# Mutating a minibinder against a gammaproteobacterial AIG2-like protein

The target is a gamma-glutamylcyclotransferase AIG2-like domain-containing protein from Gammaproteobacteria: MERLFIYGSLGPGRKNHHVVEVIPGIWEAATAKGKLQYEGWGAELGFPGFVPVQDGEDGEEVQGFLLSSEELSAYWAILDEFEGSEYERIEITVKTENGEIVTASIYSLRQLNT

The starting binder has 72 residues: MSEEVRQLERIVETLLRYLEYYRELEREVLSEGEPSEADLRFARRQKRITARLLARYGEALAEAIRRDERQQ

The two are predicted to dock like this:
Amino acid sequence: MERLFIYGSLGPGRKNHHVVEVIPGIWEAATAKGKLQYEGWGAELGFPGFVPVQDGEDGEEVQGFLLSSEELSAYWAILDEFEGSEYERIEITVKTENGEIVTASIYSLRQLNT
Amino acid sequence: MSEEVRQLERIVETLLRYLEYYRELEREVLSEGEPSEADLRFARRQKRITARLLARYGEALAEAIRRDERQQ
């Protein structure tokens, strides 16, 4: 069982949802602590990028969805390609609508160097 | 037929559906009186990515089929 937290273009009703729609699994509303910034390839389309909380910050509750699936492992390479190099797949703590705390993957903005 | 071949066939079939979806999306954007450049870049990006994935998974499928045939 693997988990993906979805907050952007892959979400239900969004432009890229069909990419994850074929993956058998359980969808539920969820939140994650962090921050949304409009950067990356999807910013001009209104798709945010997630940035995890920093030291000493509580972050904001980012609304999204949690996909839990036994088949996600077959799709990680596909999802990585569609998200692109401006994002990296990291693990975070997610709270489900039932209050359960779980670990899930998320596509987070890769921090640009200066 | 091995489970690997069946899984790869499902993935390739899915990628073919994605390609058709993005072809249609591009056509729809171009048919607008003032096509959005951002929407067009998106459709073309997704088409390019899908095509690259089809090449990769098509090759994996062909190899998996060859392995199955050798085990006959």

The target's site includes helical residues His18, Val19, Glu44, Leu45, Ile78, Glu81 and Phe82, and loop residues Lys15, Asn16, Val22 and Trp41. The binder faces it with two helices.

All structures and binding outcomes here are computed, not measured. Each trial mutates the working design, meaning the best so far, and is compared with it. Mutated positions always belong to the binder.

## Trial 1: glutamate in place of Asp39

Problem. Is this helix 2 mutation a predicted gain or loss for binding?

Solution. Seemingly neither, so Asp39 stays. Both acids form a salt bridge with target Lys15. The longer glutamate also reaches target Leu45, to no evident benefit.

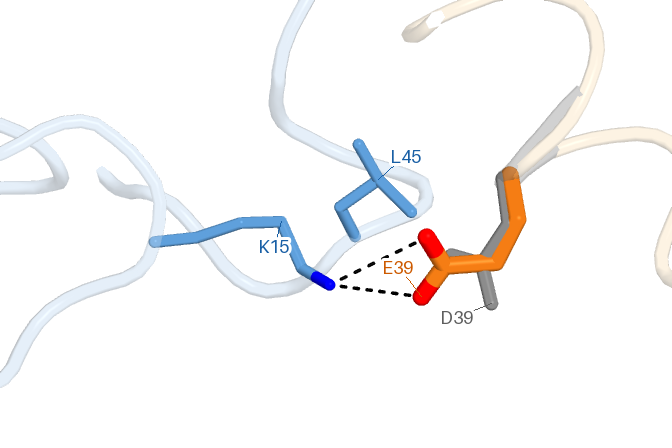
Glutamate (orange) in place of Asp39 (gray), with target Lys15 and Leu45 (blue). These views use one predicted model apiece and draw its polar contacts as dashes; the discussion ignores those that don't recur across predictions.

## Trial 2: valine in place of Ile49

Problem. Could this helix 2 mutation cost the binder some grip?

Solution. No, the predicted grip holds, and Ile49 stays. Valine is one carbon smaller but still branched and nonpolar, and it rests against target Glu81 and Phe82 as isoleucine does.

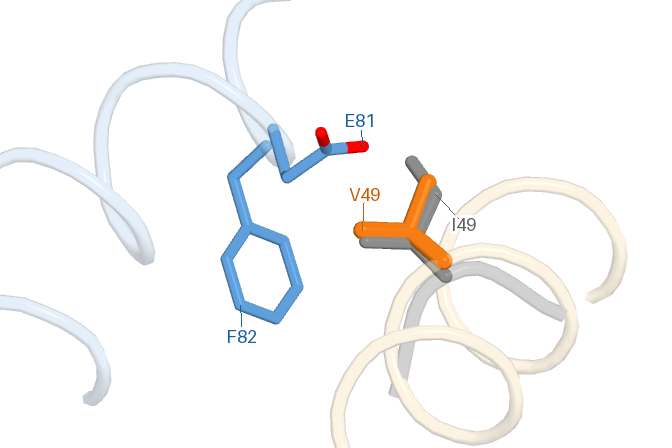
Valine in place of Ile49, with target Glu81 and Phe82.

## Trial 3: glutamine in place of Ala51

Problem. How does this helix 2 variant compare with the working design in predicted affinity?

Solution. It matches closely, and Ala51 stays. Neither side chain makes lasting contact with the target, so the added amide presumably finds no partner there.

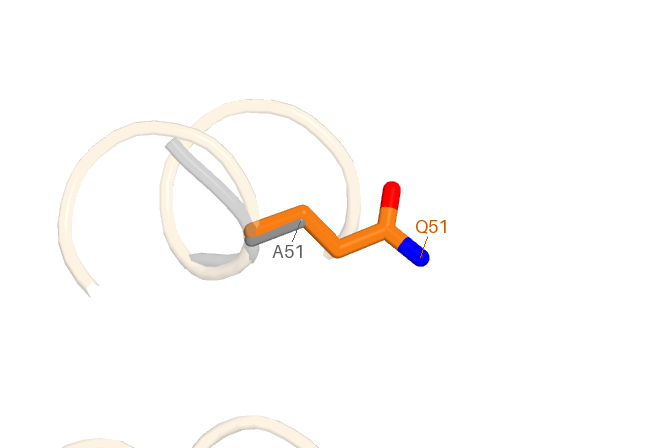
Glutamine in place of Ala51, with no target residue close enough to draw.

## Trial 4: proline in place of Ala38

Problem. Is this variant predicted to bind more strongly?

Solution. No, it is equivalent, and Ala38 stays. Both residues lie against target Glu44. Proline often disrupts helices, but is probably tolerated here near the start of helix 2, where its missing backbone NH matters little.

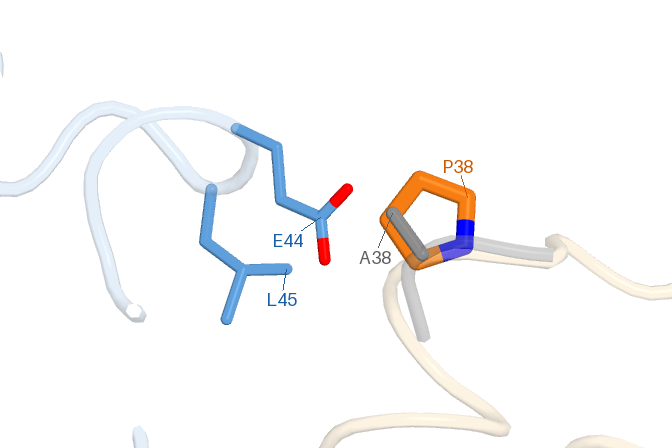
Proline in place of Ala38, with target Glu44 and Leu45.

## Trial 5: glutamate in place of Tyr21, aspartate in place of Tyr22, serine in place of Ile49

Problem. Does predicted binding go down after these mutations?

Solution. Yes, steeply, and all are discarded. In the working design, both helix 1 tyrosines lean on target His18, Tyr22 hydrogen-bonds to target Asn16 and His18, and Ile49 covers target Glu81 and Phe82. The variant cannot be placed reliably on the target. Losing so much aromatic and nonpolar surface is a plausible cause, but no single mutation can be blamed.

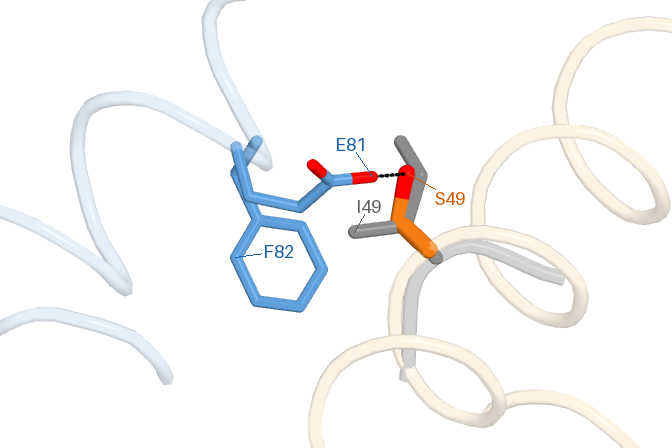
Serine in place of Ile49, with target Glu81 and Phe82.

## Trial 6: lysine in place of Arg56

Problem. Would this helix 2 mutation be expected to raise or lower binding?

Solution. Most likely neither, so Arg56 stays. Arginine only grazes target Ala77 and Glu81. Lysine keeps the positive charge but makes no persistent contact, and there seems little to lose.

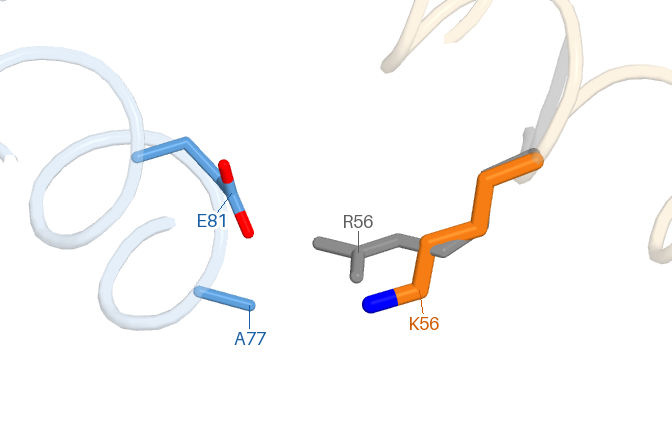
Lysine in place of Arg56, with target Ala77 and Glu81.

## Trial 7: methionine in place of Ile11, glutamate in place of Asp39, arginine in place of Leu53

Problem. Is this combination a predicted gain or loss?

Solution. Seemingly a large loss, and none is kept. No dependable bound arrangement emerges. Glutamate at 39 is harmless alone, and Ile11 only brushes target Ala74 and Ile78. Leu53, however, nestles against target Ile78, Glu81 and Phe82. Putting a charge into that largely nonpolar patch is a likely culprit, though it is not tested separately.

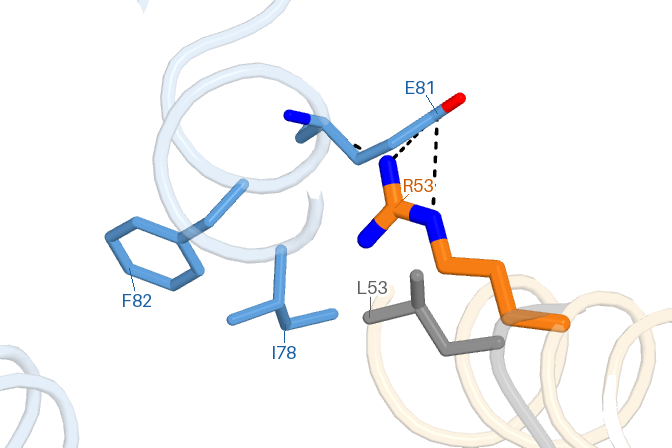
Arginine in place of Leu53, with target Ile78, Glu81 and Phe82.

## Trial 8: leucine in place of Ala38

Problem. Could this mutation loosen the binder's grip?

Solution. No, the modelled grip is much as before, and Ala38 stays. Leucine meets target Glu44 just as alanine and proline do, suggesting that size matters little here. Binder Arg45 loses its hydrogen bond to the backbone of target Glu83, at no apparent cost.

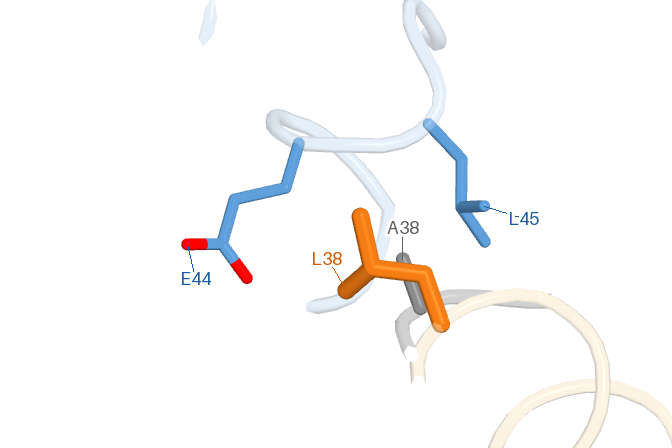
Leucine in place of Ala38, with target Glu44 and Leu45.

## Trial 9: glutamate in place of Arg56

Problem. How does predicted affinity compare after this charge reversal?

Solution. It is nearly the same, and Arg56 stays. Glutamate gives up the faint contact with target Ala77 and Glu81. An acid might repel the latter, but with lysine also tolerated, charge here appears unimportant in this design.

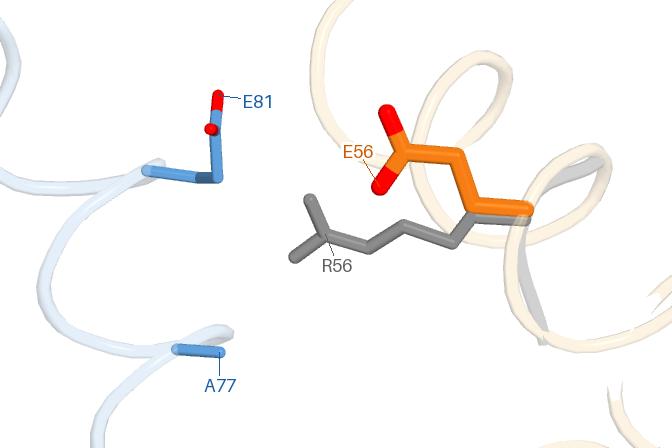
Glutamate in place of Arg56, with target Ala77 and Glu81.

## Trial 10: methionine in place of Tyr18, methionine in place of Phe42, histidine in place of Tyr57

Problem. Is this variant a stronger binder in the prediction?

Solution. No, it is weaker and is set aside. Binder Tyr18 contacts target His18, Val19 and Phe82 and hydrogen-bonds to the Val19 backbone, whereas methionine only lies against Val19. At 42, methionine keeps target Lys15 and Leu45 but loses Asn16 and Trp41. Histidine at 57 scarcely reaches target Ile78, which tyrosine covers.

New contacts, binder Gln7 with target Ala74 and binder Gln46 with target Trp41, apparently cannot offset the thinner packing. Each mutation's share is unknown.

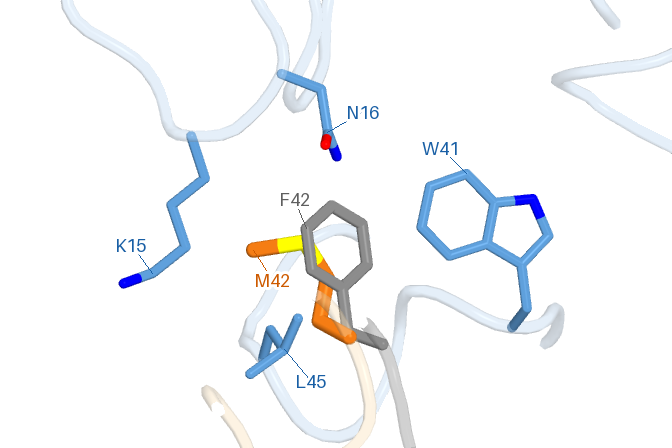
Methionine in place of Phe42, with target Lys15, Asn16, Trp41 and Leu45.

## Trial 11: leucine in place of Gln7, alanine in place of Ile49, isoleucine in place of Leu53

Problem. Does predicted binding fall with these mutations?

Solution. Yes, sharply, and the working design stands. The variant finds no trustworthy position on the target. Gln7 only skims target Ala74, but Ile49 and Leu53, a helical turn apart, jointly cover target Glu81 and Phe82. Shrinking one and moving the other's branch point may spoil that fit, although the effects cannot be separated.

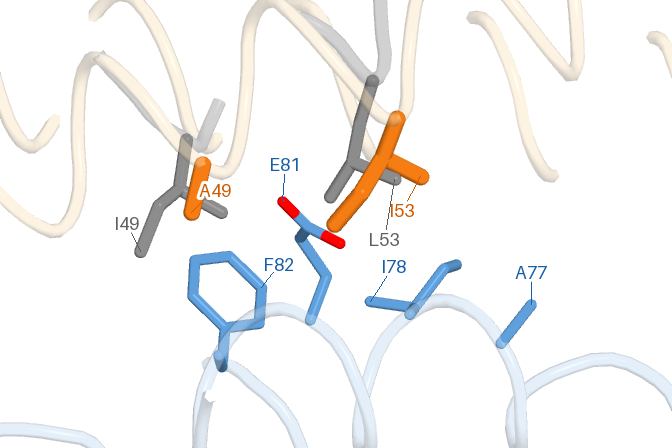
Isoleucine in place of Leu53 and alanine in place of Ile49, with target Ala77, Ile78, Glu81 and Phe82.

## Trial 12: leucine in place of Gln7, leucine in place of Tyr18, threonine in place of Val29

Problem. Would these helix 1 mutations be expected to raise or lower binding?

Solution. Raise it, most likely by a wide margin, and all three enter the working design. Leu7 settles against target Ala74, a nonpolar partner that glutamine hardly reaches. Leu18 keeps target His18 and Val19, giving up Phe82 and the backbone hydrogen bond. Position 29 stays clear of the target.

Elsewhere, binder Arg10 gains a salt bridge with target Glu71, binder Ile11 meets target Tyr75, and binder Tyr22 lets go of target His18. Helix 1 may be seating better, but no mutation earns the credit alone. Leu7 also appears in trial 11, so it guarantees nothing.

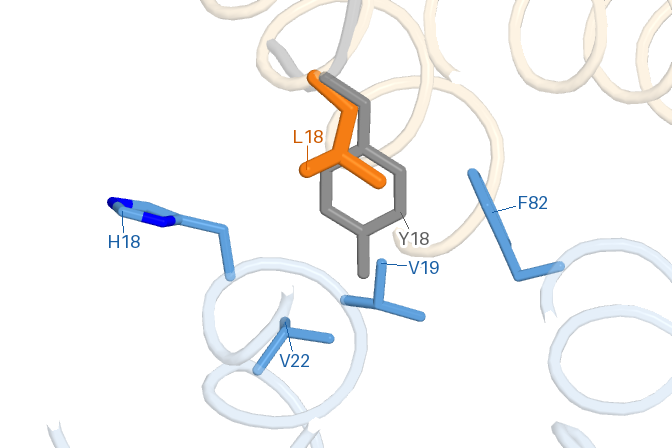
Leucine in place of Tyr18, with target His18, Val19, Val22 and Phe82.

## Trial 13: alanine in place of Ser31, isoleucine in place of Pro35, alanine in place of Arg66

Problem. Is this set a gain or a loss for predicted binding?

Solution. Seemingly a wash, and none is adopted. The positions lie in helix 1, the connecting loop and helix 2, respectively. None engages the target before or after, which probably explains the indifference.

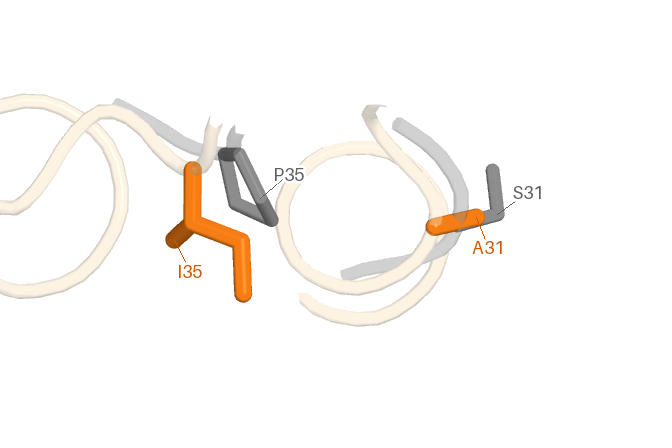
Alanine in place of Ser31 and isoleucine in place of Pro35, with no target residue close enough to draw.

## Trial 14: tyrosine in place of Phe42

Problem. Could this helix 2 mutation cost some grip?

Solution. No, the computed grip stays level, and Phe42 remains. Phenylalanine sits among target Lys15, Asn16, Trp41 and Leu45. Tyrosine keeps the last two, adds target Phe47 and hydrogen-bonds to the Lys15 backbone. Meanwhile, hydrogen bonds from binder Tyr22 to target Asn16 and from binder Arg45 to the target Glu83 backbone disappear. Gains and losses may cancel.

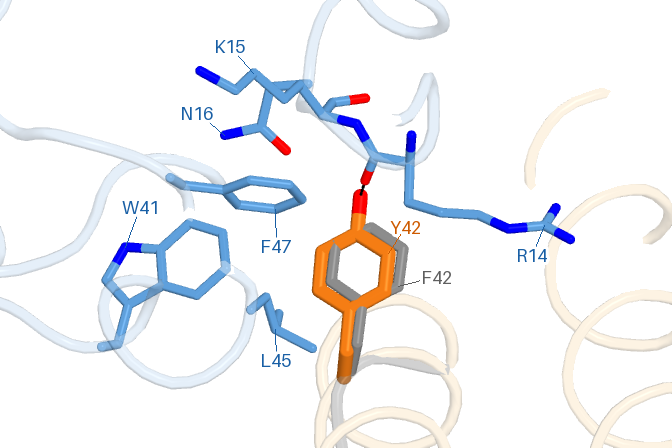
Tyrosine in place of Phe42, with target Arg14, Lys15, Asn16, Trp41, Leu45 and Phe47.

## Trial 15: glutamate in place of Asp39

Problem. How does this variant compare with the current working design in predicted affinity?

Solution. The two match closely, and Asp39 stays. The salt bridge to target Lys15 persists, this time without the Leu45 contact. Either acid seems to serve.

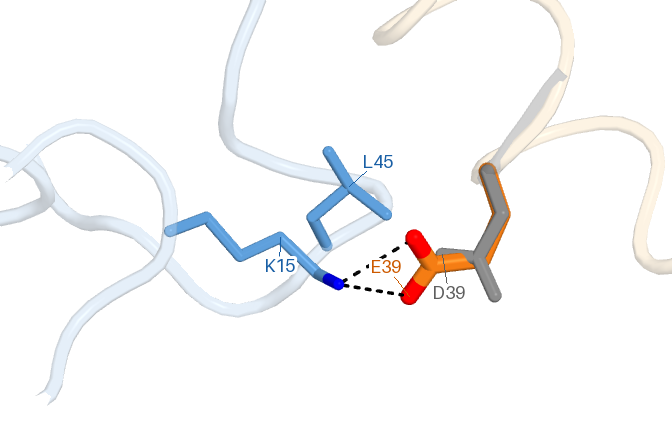
Glutamate in place of Asp39, with target Lys15 and Leu45.

## Trial 16: proline in place of Ala38

Problem. Does proline make the current working design a stronger predicted binder?

Solution. No, an equivalent one, so Ala38 stays. Contact with target Glu44 is unchanged, and this end of helix 2 again looks permissive.

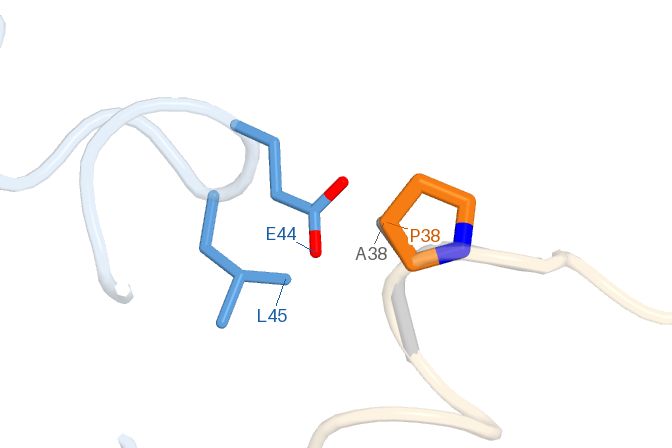
Proline in place of Ala38, with target Glu44 and Leu45.

## Trial 17: asparagine in place of Arg52

Problem. Does predicted binding go down after this helix 2 mutation?

Solution. No, it stays level, and Arg52 remains. The short, neutral asparagine loses arginine's salt bridge with target Glu81 and gains nothing. The contacts do not explain why this costs so little, though water-exposed salt bridges often contribute only weakly.

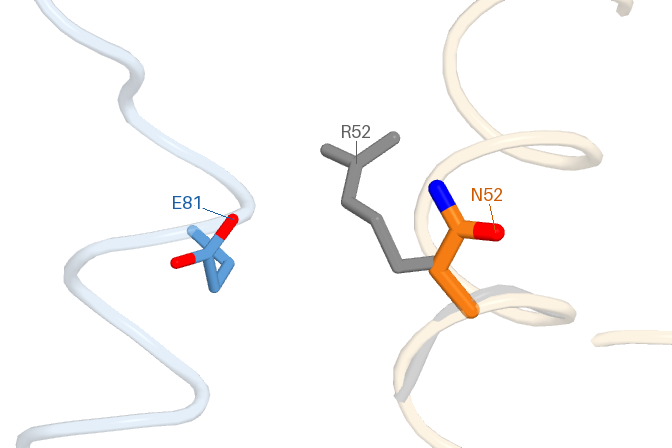
Asparagine in place of Arg52, with target Glu81.

## Trial 18: serine in place of Arg10, glutamine in place of Arg45, leucine in place of Ile49

Problem. Should these mutations be expected to raise or lower binding?

Solution. Lower it greatly, most likely, and none is kept. Serine at 10 loses the salt bridge to target Glu71. Arg45 lies on target Trp41 and hydrogen-bonds to the backbone of target Phe82 and Glu83, while the shorter glutamine does neither. Leucine at 49 preserves the contacts with target Glu81 and Phe82.

Binder Tyr22 and Gln46 also lose their hydrogen bonds to target Asn16, and binder Arg52 its salt bridge. Binder Thr14 gains packing and a hydrogen bond with target Tyr75, evidently too little to compensate. The missing arginines are plausible causes, but a changed shape at 49 could contribute.

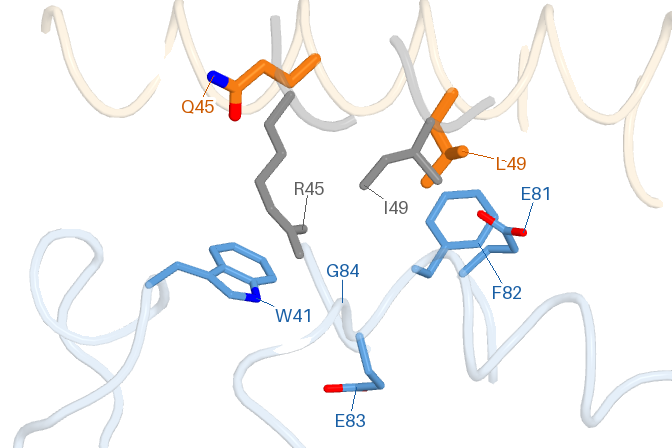
Glutamine in place of Arg45 and leucine in place of Ile49, with target Trp41, Glu81, Phe82, Glu83 and Gly84.

## Trial 19: glycine in place of Thr14

Problem. Is this helix 1 mutation a predicted gain or loss?

Solution. Seemingly a gain, and glycine joins the working design. Threonine presses against target Val22, whereas glycine only just reaches it. Less contact does not itself explain the gain, and glycine usually destabilizes helices. Perhaps removing the branched side chain relieves crowding between helix 1 and the target.

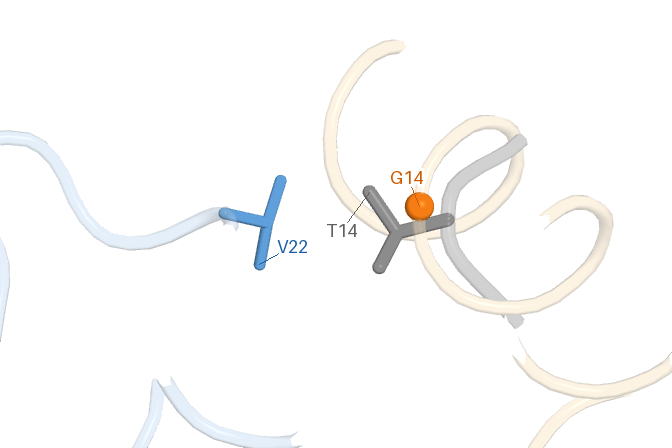
Glycine in place of Thr14, with target Val22.

## The final design

The best design overall carries Leu7, Gly14, Leu18 and Thr29: MSEEVRLLERIVEGLLRLLEYYRELERETLSEGEPSEADLRFARRQKRITARLLARYGEALAEAIRRDERQQ

It is predicted to bind far better than the starting binder, with a confidently modelled interface. In this model, binder Leu18 also reaches target Phe82, and binder Arg56 forms a salt bridge with target Glu81.

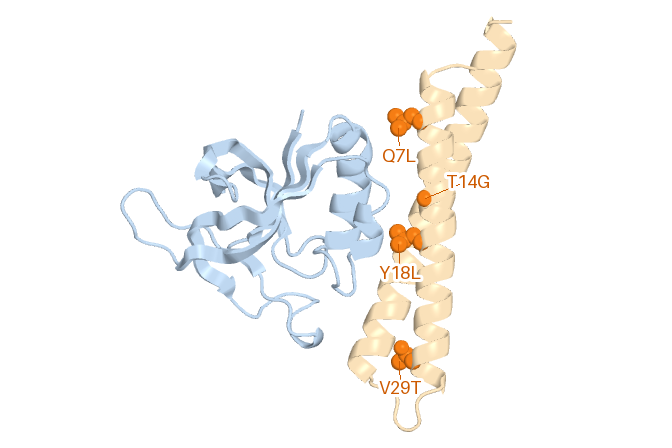
The final complex, with the target pale blue, the binder pale orange and side chains that differ from the start as orange spheres.

## What this target wants from a binder

On helix 2, the predictions favor nonpolar cover for target Ile78 and Phe82: isoleucine or valine at 49, leucine at 53 and tyrosine at 57. They also favor an aromatic ring at 42 against target Trp41 and Leu45, with Arg45 reaching the target backbone, Gln46 bonding to target Asn16 and either acid at 39 facing target Lys15.

On helix 1, they favor Leu7 against target Ala74 together with Leu18 against target His18 and Val19, and glycine over threonine at 14. Arg10 pairs with target Glu71, Ile11 meets target Tyr75, and Tyr21 and Tyr22 engage target His18 and Asn16, respectively.

Positions 38, 51, 52 and 56 tolerate the mutations tried, as do 31, 35 and 66. The predictions discourage very small residues at 49, arginine or isoleucine at 53, acids at 21 and 22, methionine at 42, and removing Arg10 and Arg45. Each of these warnings comes from combined mutations, so none is established for a single position.